Student: This site on the DUF1826 domain-containing protein from Phaeodactylibacter is mostly loops, mixing greasy side chains with acidic ones and exposed backbone. How does a nanobody cover the grease while satisfying the polar groups?

Target: MLNETVSITGCLQSENRAELQSIHQPEYQAGIWRRALPAALSEASLELLNSSWESFRFSGPVEELPAQLEQAGIHPLLKAEVLSQATWFAELMENQPLWLFFGKVQKDMCRRFHTDINTLRLLCTYYGPGTLWVRPDAIDHQKAAKGTNEEMVKDPDGVFQAGTGEVLLIKGALHEQSQYGAALHRSPAVQQSGESRLLLRIDTGGAFNFS

Starting nanobody: QVQLVESGGGLVQAGDSLRLSCAASGRTSSILAMAWFRQAPGKEREFVAAIVWRNDATYYADSVRGRFTISKDNAKNTVNLRMNSLKSEDTAIYYCAADAKDPNSTKRFAVLIKYWGQGTQVTVSS

Folding the sequences together gives this model.
Amino acid sequence: MLNETVSITGCLQSENRAELQSIHQPEYQAGIWRRALPAALSEASLELLNSSWESFRFSGPVEELPAQLEQAGIHPLLKAEVLSQATWFAELMENQPLWLFFGKVQKDMCRRFHTDINTLRLLCTYYGPGTLWVRPDAIDHQKAAKGTNEEMVKDPDGVFQAGTGEVLLIKGALHEQSQYGAALHRSPAVQQSGESRLLLRIDTGGAFNFS
Amino acid sequence: QVQLVESGGGLVQAGDSLRLSCAASGRTSSILAMAWFRQAPGKEREFVAAIVWRNDATYYADSVRGRFTISKDNAKNTVNLRMNSLKSEDTAIYYCAADAKDPNSTKRFAVLIKYWGQGTQVTVSS
């Protein structure tokens, strides 16, 4: 039954993207739009993964994004999807400039649990496993800066993972409206198969765009 | 509105330690984070380390993790970078940077302005 939603401390969950407008409330450090990825979008994503295409990057005001997307060399459904998510994210962030990455990522990047030095990040995986995050009461805060993944997490049942197609919002260290602080998260471990993920990542409010 | 001045650079031998300092002045209450970047000859400027002012959270580039330590001195509005086990690859101009709130913004979420220092040379001879 997909209509049963387990409450997750510090996480705003909804099947309606519009309801995630409340992400900025202090009780949330993360938000997730629970959705199934439409079949046509899954098919377009697989086609892209099987091609020689690698990635598209953008920074600036969202108004400049459509012209650059026309040159990205991706399926029209994926262009529409990226533009939709970027436009919505820009509204969440009062049209501050965006940093956007859409592309193939090969595993083992950012596998250690960490927080971001930014205000808000959007993550959506269109093929492959999604991002993992930890509810705040499952974190050993004494070990979070220096520990291994296992040492940072005192309750393994407090680790969650976004499904393929689900849209995850995570607050970073510069977000001033967070009761629980920045969300501890990581990329999935996709080791030996050489498996690629197709990832959308959008940031704003950060000075340090190298992660 | 924010001025940053680096100090502490110099010539050292591989394996040595060095401490860089960055003093902030002006509207320092608007600072949310401070960072060190570096630029080696012929290369692009790269991130080294950062500290979030509110809660002292620290971040490091993989190439320096375990060797470098960033810290702050609230009383002097100063950020320090202690660099241990220096290698010839660490040779670069080191720049201090700060993200500060735009005081003229009416937006609910901080609009950030990035400020840069003039840089200080670190040279590690083999």
């Amino acid at each position: 039954m997909l209509n049963e939603t387990v409450s997750i401390t510090g996480c705003l969950q909804s099947e309606n993207r519009a309801e995630l407008q409340s992400i900025h409330q202090p009780e949330y450090q993360a938000g997730i739009w629970r959705r199934a990825l439409p079949a046509a979008l899954s098919e377009a994503s697989l086609e892209l993964l099987n091609s020689s295409w690698e990635s598209f990057r953008f920074s600036g005001p969202v108004e400049e994004l459509p012209a650059q997307l026309e040159q990205a060399g991706i399926h029209p459904l994926l262009k529409a999807e990226v533009l939709s998510q970027a436009t919505w994210f820009a509204e969440l962030m009062e049209n501050q400039p965006l940093w956007l990455f859409f592309g193939k990522v090969q595993k083992d990047m950012c596998r250690r649990f960490h927080t971001d030095i930014n205000t808000l990040r959007l993550l959506c995986t269109y093929y492959g496993p999604g991002t993992l995050w930890v509810r705040p009461d499952a974190i050993d805060h004494q070990k979070a800066a220096k520990g291994t993944n296992e040492e940072m997490v005192k309750d393994p049942d407090g680790v969650f993972q976004a499904g393929t197609g689900e849209v995850l919002l995570i607050k970073g260290a510069l977000h001033e409206q967070s009761q629980y602080g920045a969300a501890l998260h990581r990329s999935p471990a996709v080791q030996q198969s050489g498996e690629s993920r197709l990832l959308l990542r959008i940031d704003t409010g950060g000075a340090f765009n190298f992660s | 509105q924010v001025q940053l001045v680096e100090s502490g650079g110099g010539l050292v031998q591989a394996g040595d330690s060095l401490r860089l300092s960055c003093a902030a002045s002006g509207r320092t209450s608007s600072i949310l984070a401070m960072a060190w970047f570096r630029q080696a000859p012929g290369k692009e400027r790269e991130f080294v380390a950062a500290i979030v002012w509110r809660n002292d959270a620290t971040y490091y580039a993989d190439s320096v993790r375990g060797r470098f330590t960033i810290s702050k001195d609230n009383a002097k509005n100063t950020v320090n970078l202690r660099m241990n086990s220096l290698k010839s690859e660490d040779t670069a101009i080191y720049y201090c940077a700060a993200d500060a709130k735009d005081p003229n913004s009416t937006k609910r979420f901080a609009v950030l302005i990035k400020y840069w220092g003039q840089g200080t040379q670190v040279t590690v001879s083999s």

Tutor: We can follow that mutant by mutant, numbering each chain sequentially rather than by an antibody scheme. The structures and binding changes all come from a model's predictions, not from measurements.

Student: In the binder, CDR2's Arg54 hydrogen-bonds to target Ala173's backbone. In CDR3, Asp99 bonds to target Ala207's backbone, and Phe109 rests on target His24, Met93 and Glu94. What do Arg54Leu, Asp99Phe and Phe109Leu do to the complex?

Tutor: They strengthen it in the prediction, so this becomes the working design. Leu109 keeps those neighbours, Phe99 meets target Phe208, and Leu54 has no steady partner. New nonpolar contact may offset the lost bonds, but no swap is isolated.

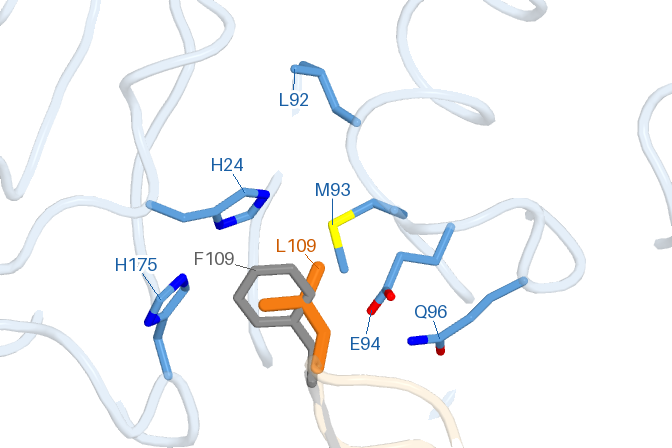
Phe109Leu near target His24, Met93 and Glu94, with the old side chain gray, the new orange and the target blue. These views use one predicted model apiece and draw its polar contacts as dashes; the text follows the consensus of the predictions, so the two can differ.

Student: In CDR2, Ala50 grazes target Ile117 and Phe210, while Tyr59 hydrogen-bonds to target Thr115 and lies against Ile117. CDR3's Val111 touches target Gln96. Rate Ala50Phe, Tyr59His and Val111Ala.

Tutor: Very harmful, by prediction. Phe50 and His59 both touch Ile117, but the Thr115 bond goes, as do contacts with target Phe208 and Phe210. Histidine is probably too short to replace tyrosine's hydroxyl.

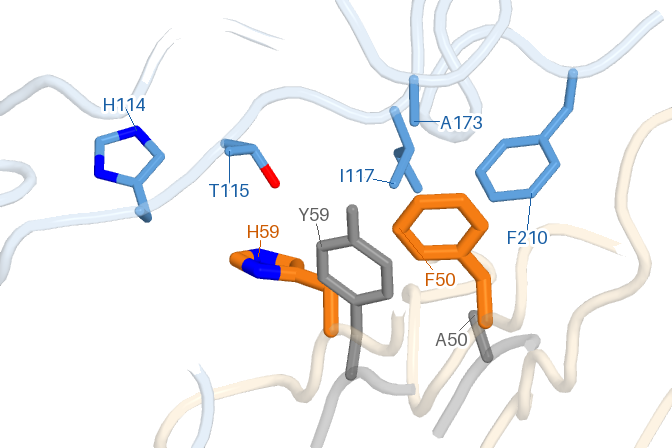
Tyr59His and Ala50Phe near target Thr115, Ile117 and Phe210.

Student: CDR3's Lys107 bonds to target Glu94's backbone and touches Gln96; Lys114 rests on target Gly206. Is binding better after Lys107Ser and Lys114Val?

Tutor: No, it is predicted to be worse. Ser107 bonds to Glu94 and binder Arg108 gains a salt bridge there, yet the backbone bonds from binder 108 and 109 to Glu94 vanish. Val114 hardly reaches Gly206. Backbone pairing may matter more than the added bridge.

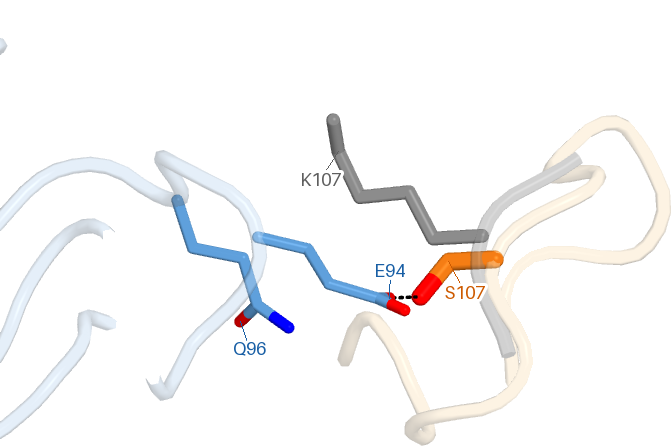
Lys107Ser near target Glu94 and Gln96.

Student: Leu109 sits against target His24, Met93 and Glu94, and CDR3's Leu112 against target Leu174 and Gly206. Does the binder bind better with Leu109Met and Leu112Ser?

Tutor: No, worse in the model. Met109 trades Met93 for target His175, and Ser112 only brushes Leu174. A small polar residue likely leaves that greasy spot poorly covered.

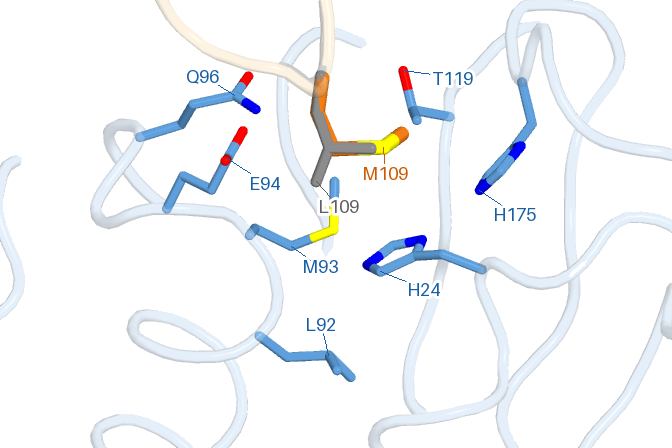
Leu109Met near target His24, Met93, Glu94 and His175.

Student: Lys107 and Arg108 both hydrogen-bond to target Glu94, the arginine through its backbone. If the working design acquires Lys107Phe and Arg108Lys, which way does binding move?

Tutor: Downward, the model expects. Phe107 touches Glu94, but its ring cannot donate lysine's hydrogen bond, and Lys108 has no lasting contact. The loop probably loses some grip.

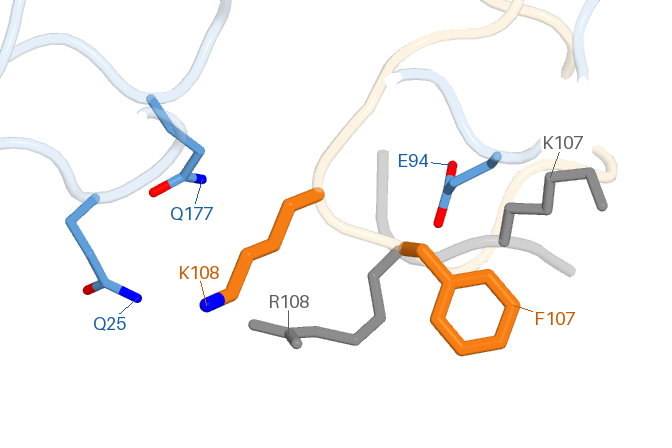
Lys107Phe and Arg108Lys near target Gln25, Glu94 and Gln177, with the old binder laid onto the new pose.

Student: CDR1's Ala33 grazes target Ile117 and Leu174, Tyr59 bonds to target Thr115, and Lys107 to target Glu94. What do Ala33Gln, Tyr59Thr and Lys107Gly do?

Tutor: They greatly weaken predicted binding. The model cannot place the binder reliably, so there are no contacts to interpret. Removing two hydrogen-bonding side chains together may be too much.

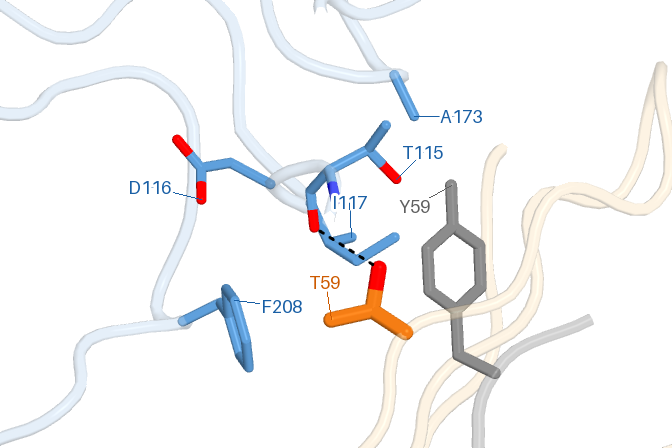
Tyr59Thr near target Thr115, Asp116 and Ile117.

Student: CDR1's Leu32 and CDR3's Leu112 both touch target Leu174, and Arg108's backbone bonds to target Glu94. Rate Leu32Ile, Arg108Asp and Leu112Asp.

Tutor: Severely harmful in the prediction, again without a trustworthy arrangement. Plausibly, one aspartate repels Glu94 and the other puts charge against a greasy surface.

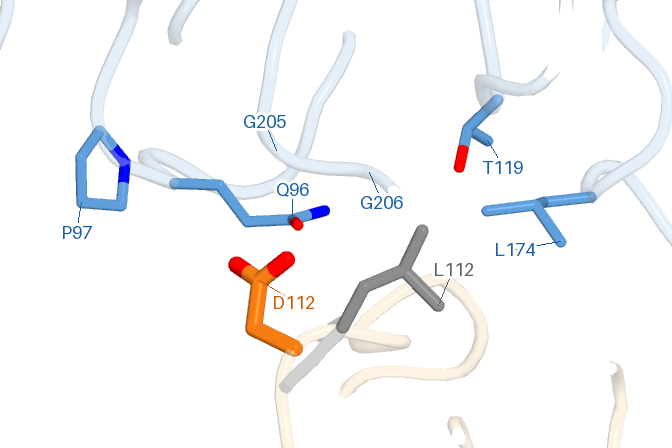
Leu112Asp near target Leu174, Gly205 and Gly206.

Student: Leu109 touches target His24, Met93 and Glu94, Ala110's backbone bonds to target Gln96, and Lys114 meets target Gly206. Is binding better after Leu109Tyr, Ala110Pro and Lys114Ala?

Tutor: It's computed to be worse. Tyr109 reaches target His175 and gains a backbone bond to Gln96, but leaves Met93; Ala114 touches target Phe210. Pro110, lacking an amide hydrogen, loses its Gln96 bond, which may contribute.

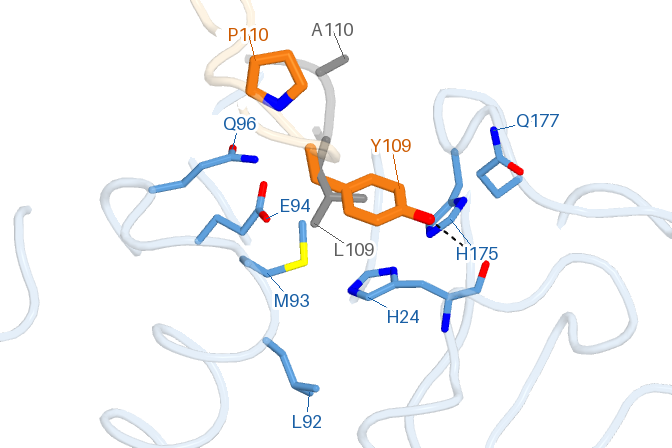
Leu109Tyr and Ala110Pro near target His24, Met93, Gln96 and His175.

Student: CDR3's Lys101 forms a salt bridge with target Glu176, while Tyr59 holds target Thr115 and Leu109 lies by target Met93. Does it bind better with Tyr59Asn, Lys101Thr and Leu109Tyr?

Tutor: No, far worse by prediction, and no dependable complex emerges. Threonine cannot make that salt bridge and asparagine lacks tyrosine's reach, so either could be responsible.

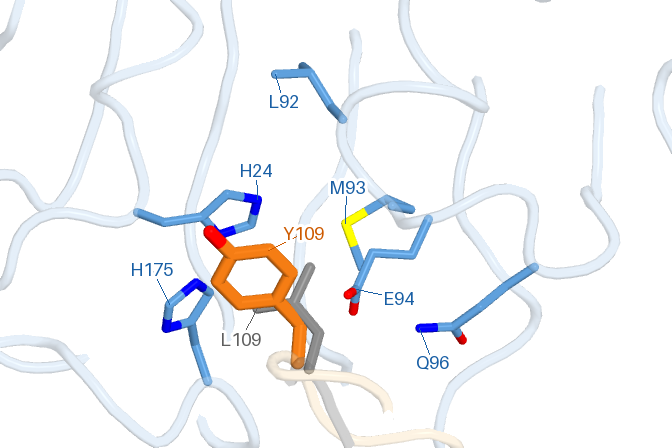
Leu109Tyr near target His24, Met93 and Glu94.

Student: Phe99 leans on target Phe208, and Lys114 on target Gly206. With Phe99Asp and Lys114Pro, where would binding move?

Tutor: Upward, the model expects, and both join the working design. The restored Asp99 touches target Gly206, Ala207 and Phe208 and bonds to Ala207's backbone. Pro114 also rests on Ala207. Aspartate seems to suit this exposed backbone, and proline may stiffen CDR3.

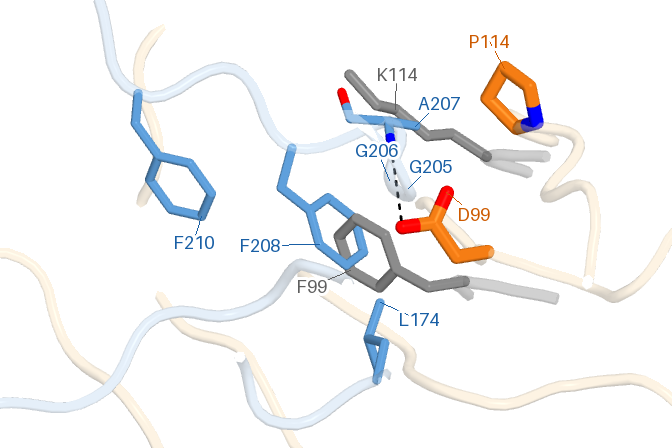
Phe99Asp and Lys114Pro near target Gly206, Ala207 and Phe208.

Student: Ala50 skims target Ile117, and Tyr59 still bonds to target Thr115. What do Ala50Phe and Tyr59Leu do to the complex?

Tutor: They weaken it, as modelled. Phe50 reaches target Ile117, Leu174 and Phe208, but Leu59 keeps only Ile117. Extra greasy contact apparently doesn't repay the loss at Thr115.

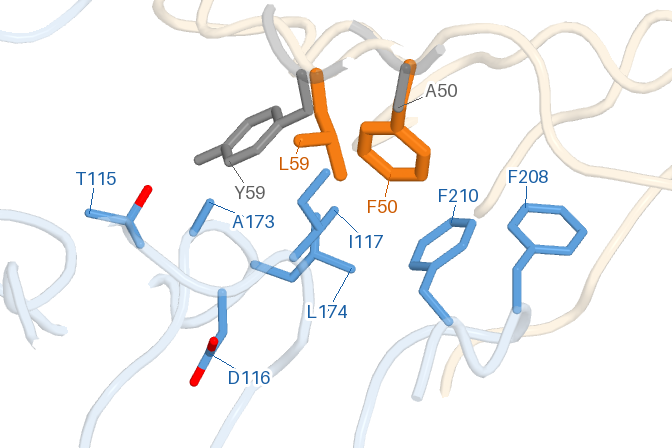
Tyr59Leu and Ala50Phe near target Thr115, Ile117, Leu174 and Phe208.

Student: Ala33 now sits against target Phe208, and Leu112 against target Leu174 and Gly205. Rate Ala33Leu and Leu112Tyr.

Tutor: Very harmful, the prediction says, with no credible placement of the binder. Both swaps add bulk where the chains already touch, so crowding is a reasonable guess.

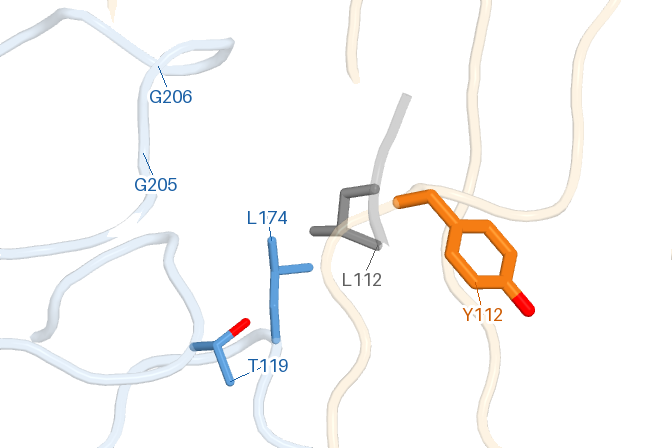
Leu112Tyr near target Leu174, Gly205 and Gly206.

Student: Asp99 bonds to target Ala207, Lys107 to target Glu94, and Val111 touches target Gln96. Is binding better after Asp99Ala, Lys107Leu and Val111Ile?

Tutor: No, the model has it worse. Ala99 touches only target Phe208, while Leu107 and Ile111 keep their neighbours. Both side-chain hydrogen bonds go, along with binder Ala110's bond to Gln96, which likely explains the drop.

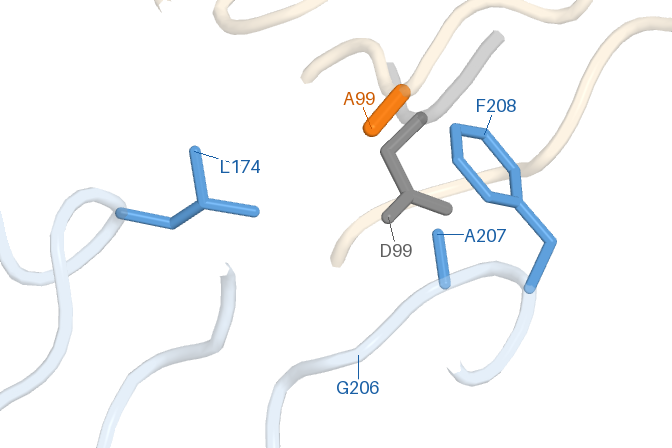
Asp99Ala near target Gly206, Ala207 and Phe208.

Student: Leu32 grazes target Leu174 and Glu176, Tyr59 bonds to target Thr115, and CDR3's Ala97 skims target Phe208. Does it bind better with Leu32Asp, Tyr59Phe and Ala97Leu?

Tutor: No, predicted binding is much worse. Leu97 meets target Ala207 and Phe208, but binder Pro114 loses Ala207. Asp32 sits near like-charged Glu176, and Phe59 has no hydroxyl for Thr115. Both look costly.

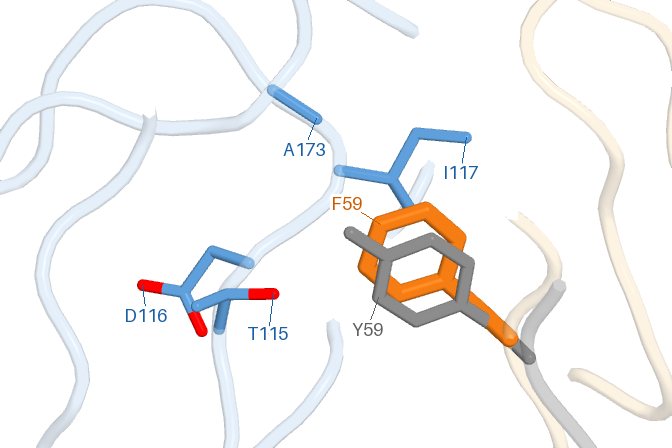
Tyr59Phe near target Thr115 and Ile117.

Student: CDR2's Trp53 and Leu54 have no steady partners, while Leu109 touches target His24, Met93 and Glu94. Which way would Trp53Met, Leu54Arg and Leu109Ile move binding?

Tutor: Upward in the prediction, so all three enter the working design. The restored Arg54 bonds to the backbone of target Ala173 and His175. Ile109 keeps its neighbours and adds a backbone bond to target Gln96. Those bonds probably help; Met53 stays unengaged, so contacts don't reveal its role.

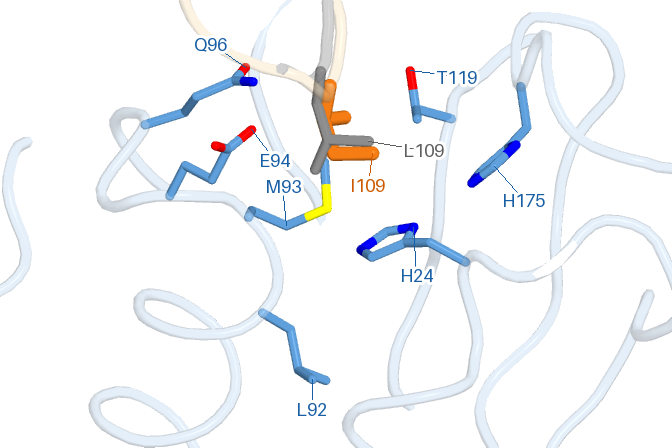
Leu109Ile near target His24, Met93, Glu94 and Gln96.

Student: Tyr59 bonds to target Thr115, Ile109 lies against target His24 and Met93, and Ala110's backbone bonds to target Gln96. What do Tyr59Ile, Ile109Thr and Ala110Gly do?

Tutor: They sharply weaken the modelled complex. Thr109 keeps its neighbours and hydrogen-bonds to target Glu94 and Gln96, and Gly110 keeps its bond, but Ile59 loses Thr115. That loss, or a floppier loop, may outweigh the polar gains.

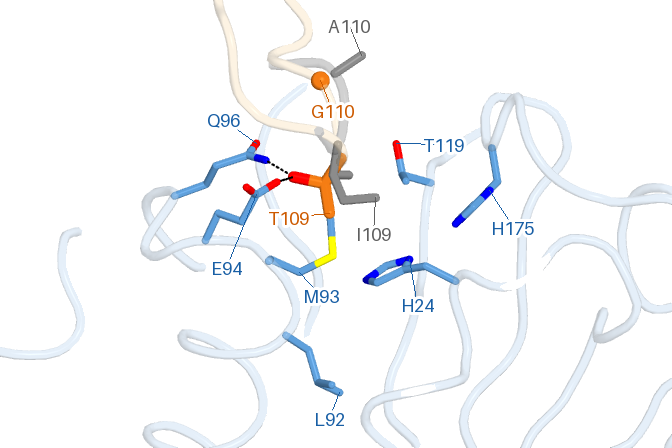
Ile109Thr and Ala110Gly near target Met93, Glu94 and Gln96.

Student: Tyr59, Asp99 and Ala110 bond to target Thr115, Ala207 and Gln96, respectively. Rate Tyr59Leu, Asp99Gly and Ala110Tyr.

Tutor: Highly harmful, as computed. Leu59 touches target Ile117 and Phe210, Gly99 hardly meets the target, and Tyr110 shifts to target Thr119 and Glu176. All three original bonds disappear, as does binder Lys101's salt bridge, probably too much to replace.

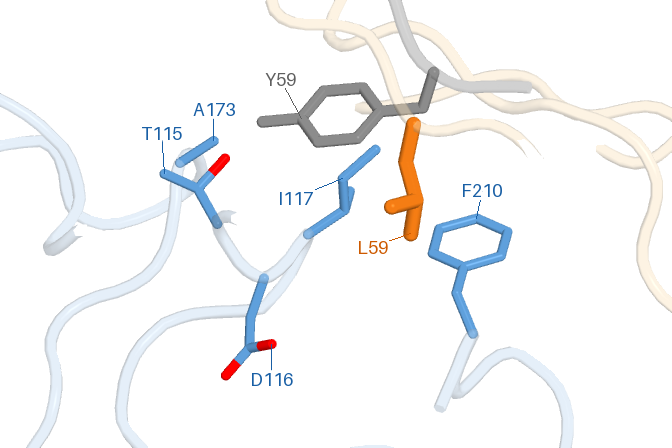
Tyr59Leu near target Thr115, Ile117 and Phe210.

Student: So which design comes out best?

Tutor: The one differing from the start by Trp53Met, Phe109Ile and Lys114Pro. Its predicted binding is far better, and its interface is modelled with confidence.

Final nanobody: QVQLVESGGGLVQAGDSLRLSCAASGRTSSILAMAWFRQAPGKEREFVAAIVMRNDATYYADSVRGRFTISKDNAKNTVNLRMNSLKSEDTAIYYCAADAKDPNSTKRIAVLIPYWGQGTQVTVSS

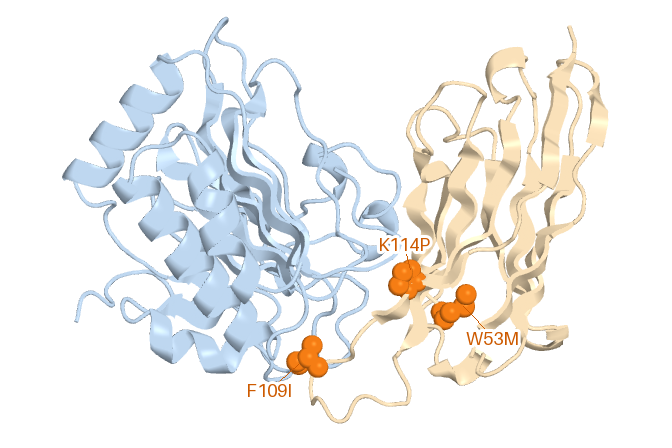
The final complex, target pale blue and binder pale orange, with side chains that differ from the start as orange spheres.

Student: What does this target want from a binder?

Tutor: The predictions favor polar anchors around snug nonpolar contacts, though the swaps come in groups, so individual credit is inferred. Keep binder Tyr59 for target Thr115 and Ile117, since every mutant replacing it fares worse. Arg54, Asp99 and Lys107 suit exposed target backbone, and Lys101 pairs with target Glu176. Binder residues 108 to 110 should keep their backbone bonds to target Glu94 and Gln96.

For nonpolar contact, they favor binder Ile109 against target His24 and Met93, Leu32 and Leu112 against target Leu174, and Pro114 against target Ala207. Framework Phe37 and Phe47 cover the target's Phe208 and Phe210 patch. Avoid acids near the target's glutamates, bulk at binder 33, 50 or 112, proline at 110, and trading anchoring hydrogen bonds for more grease.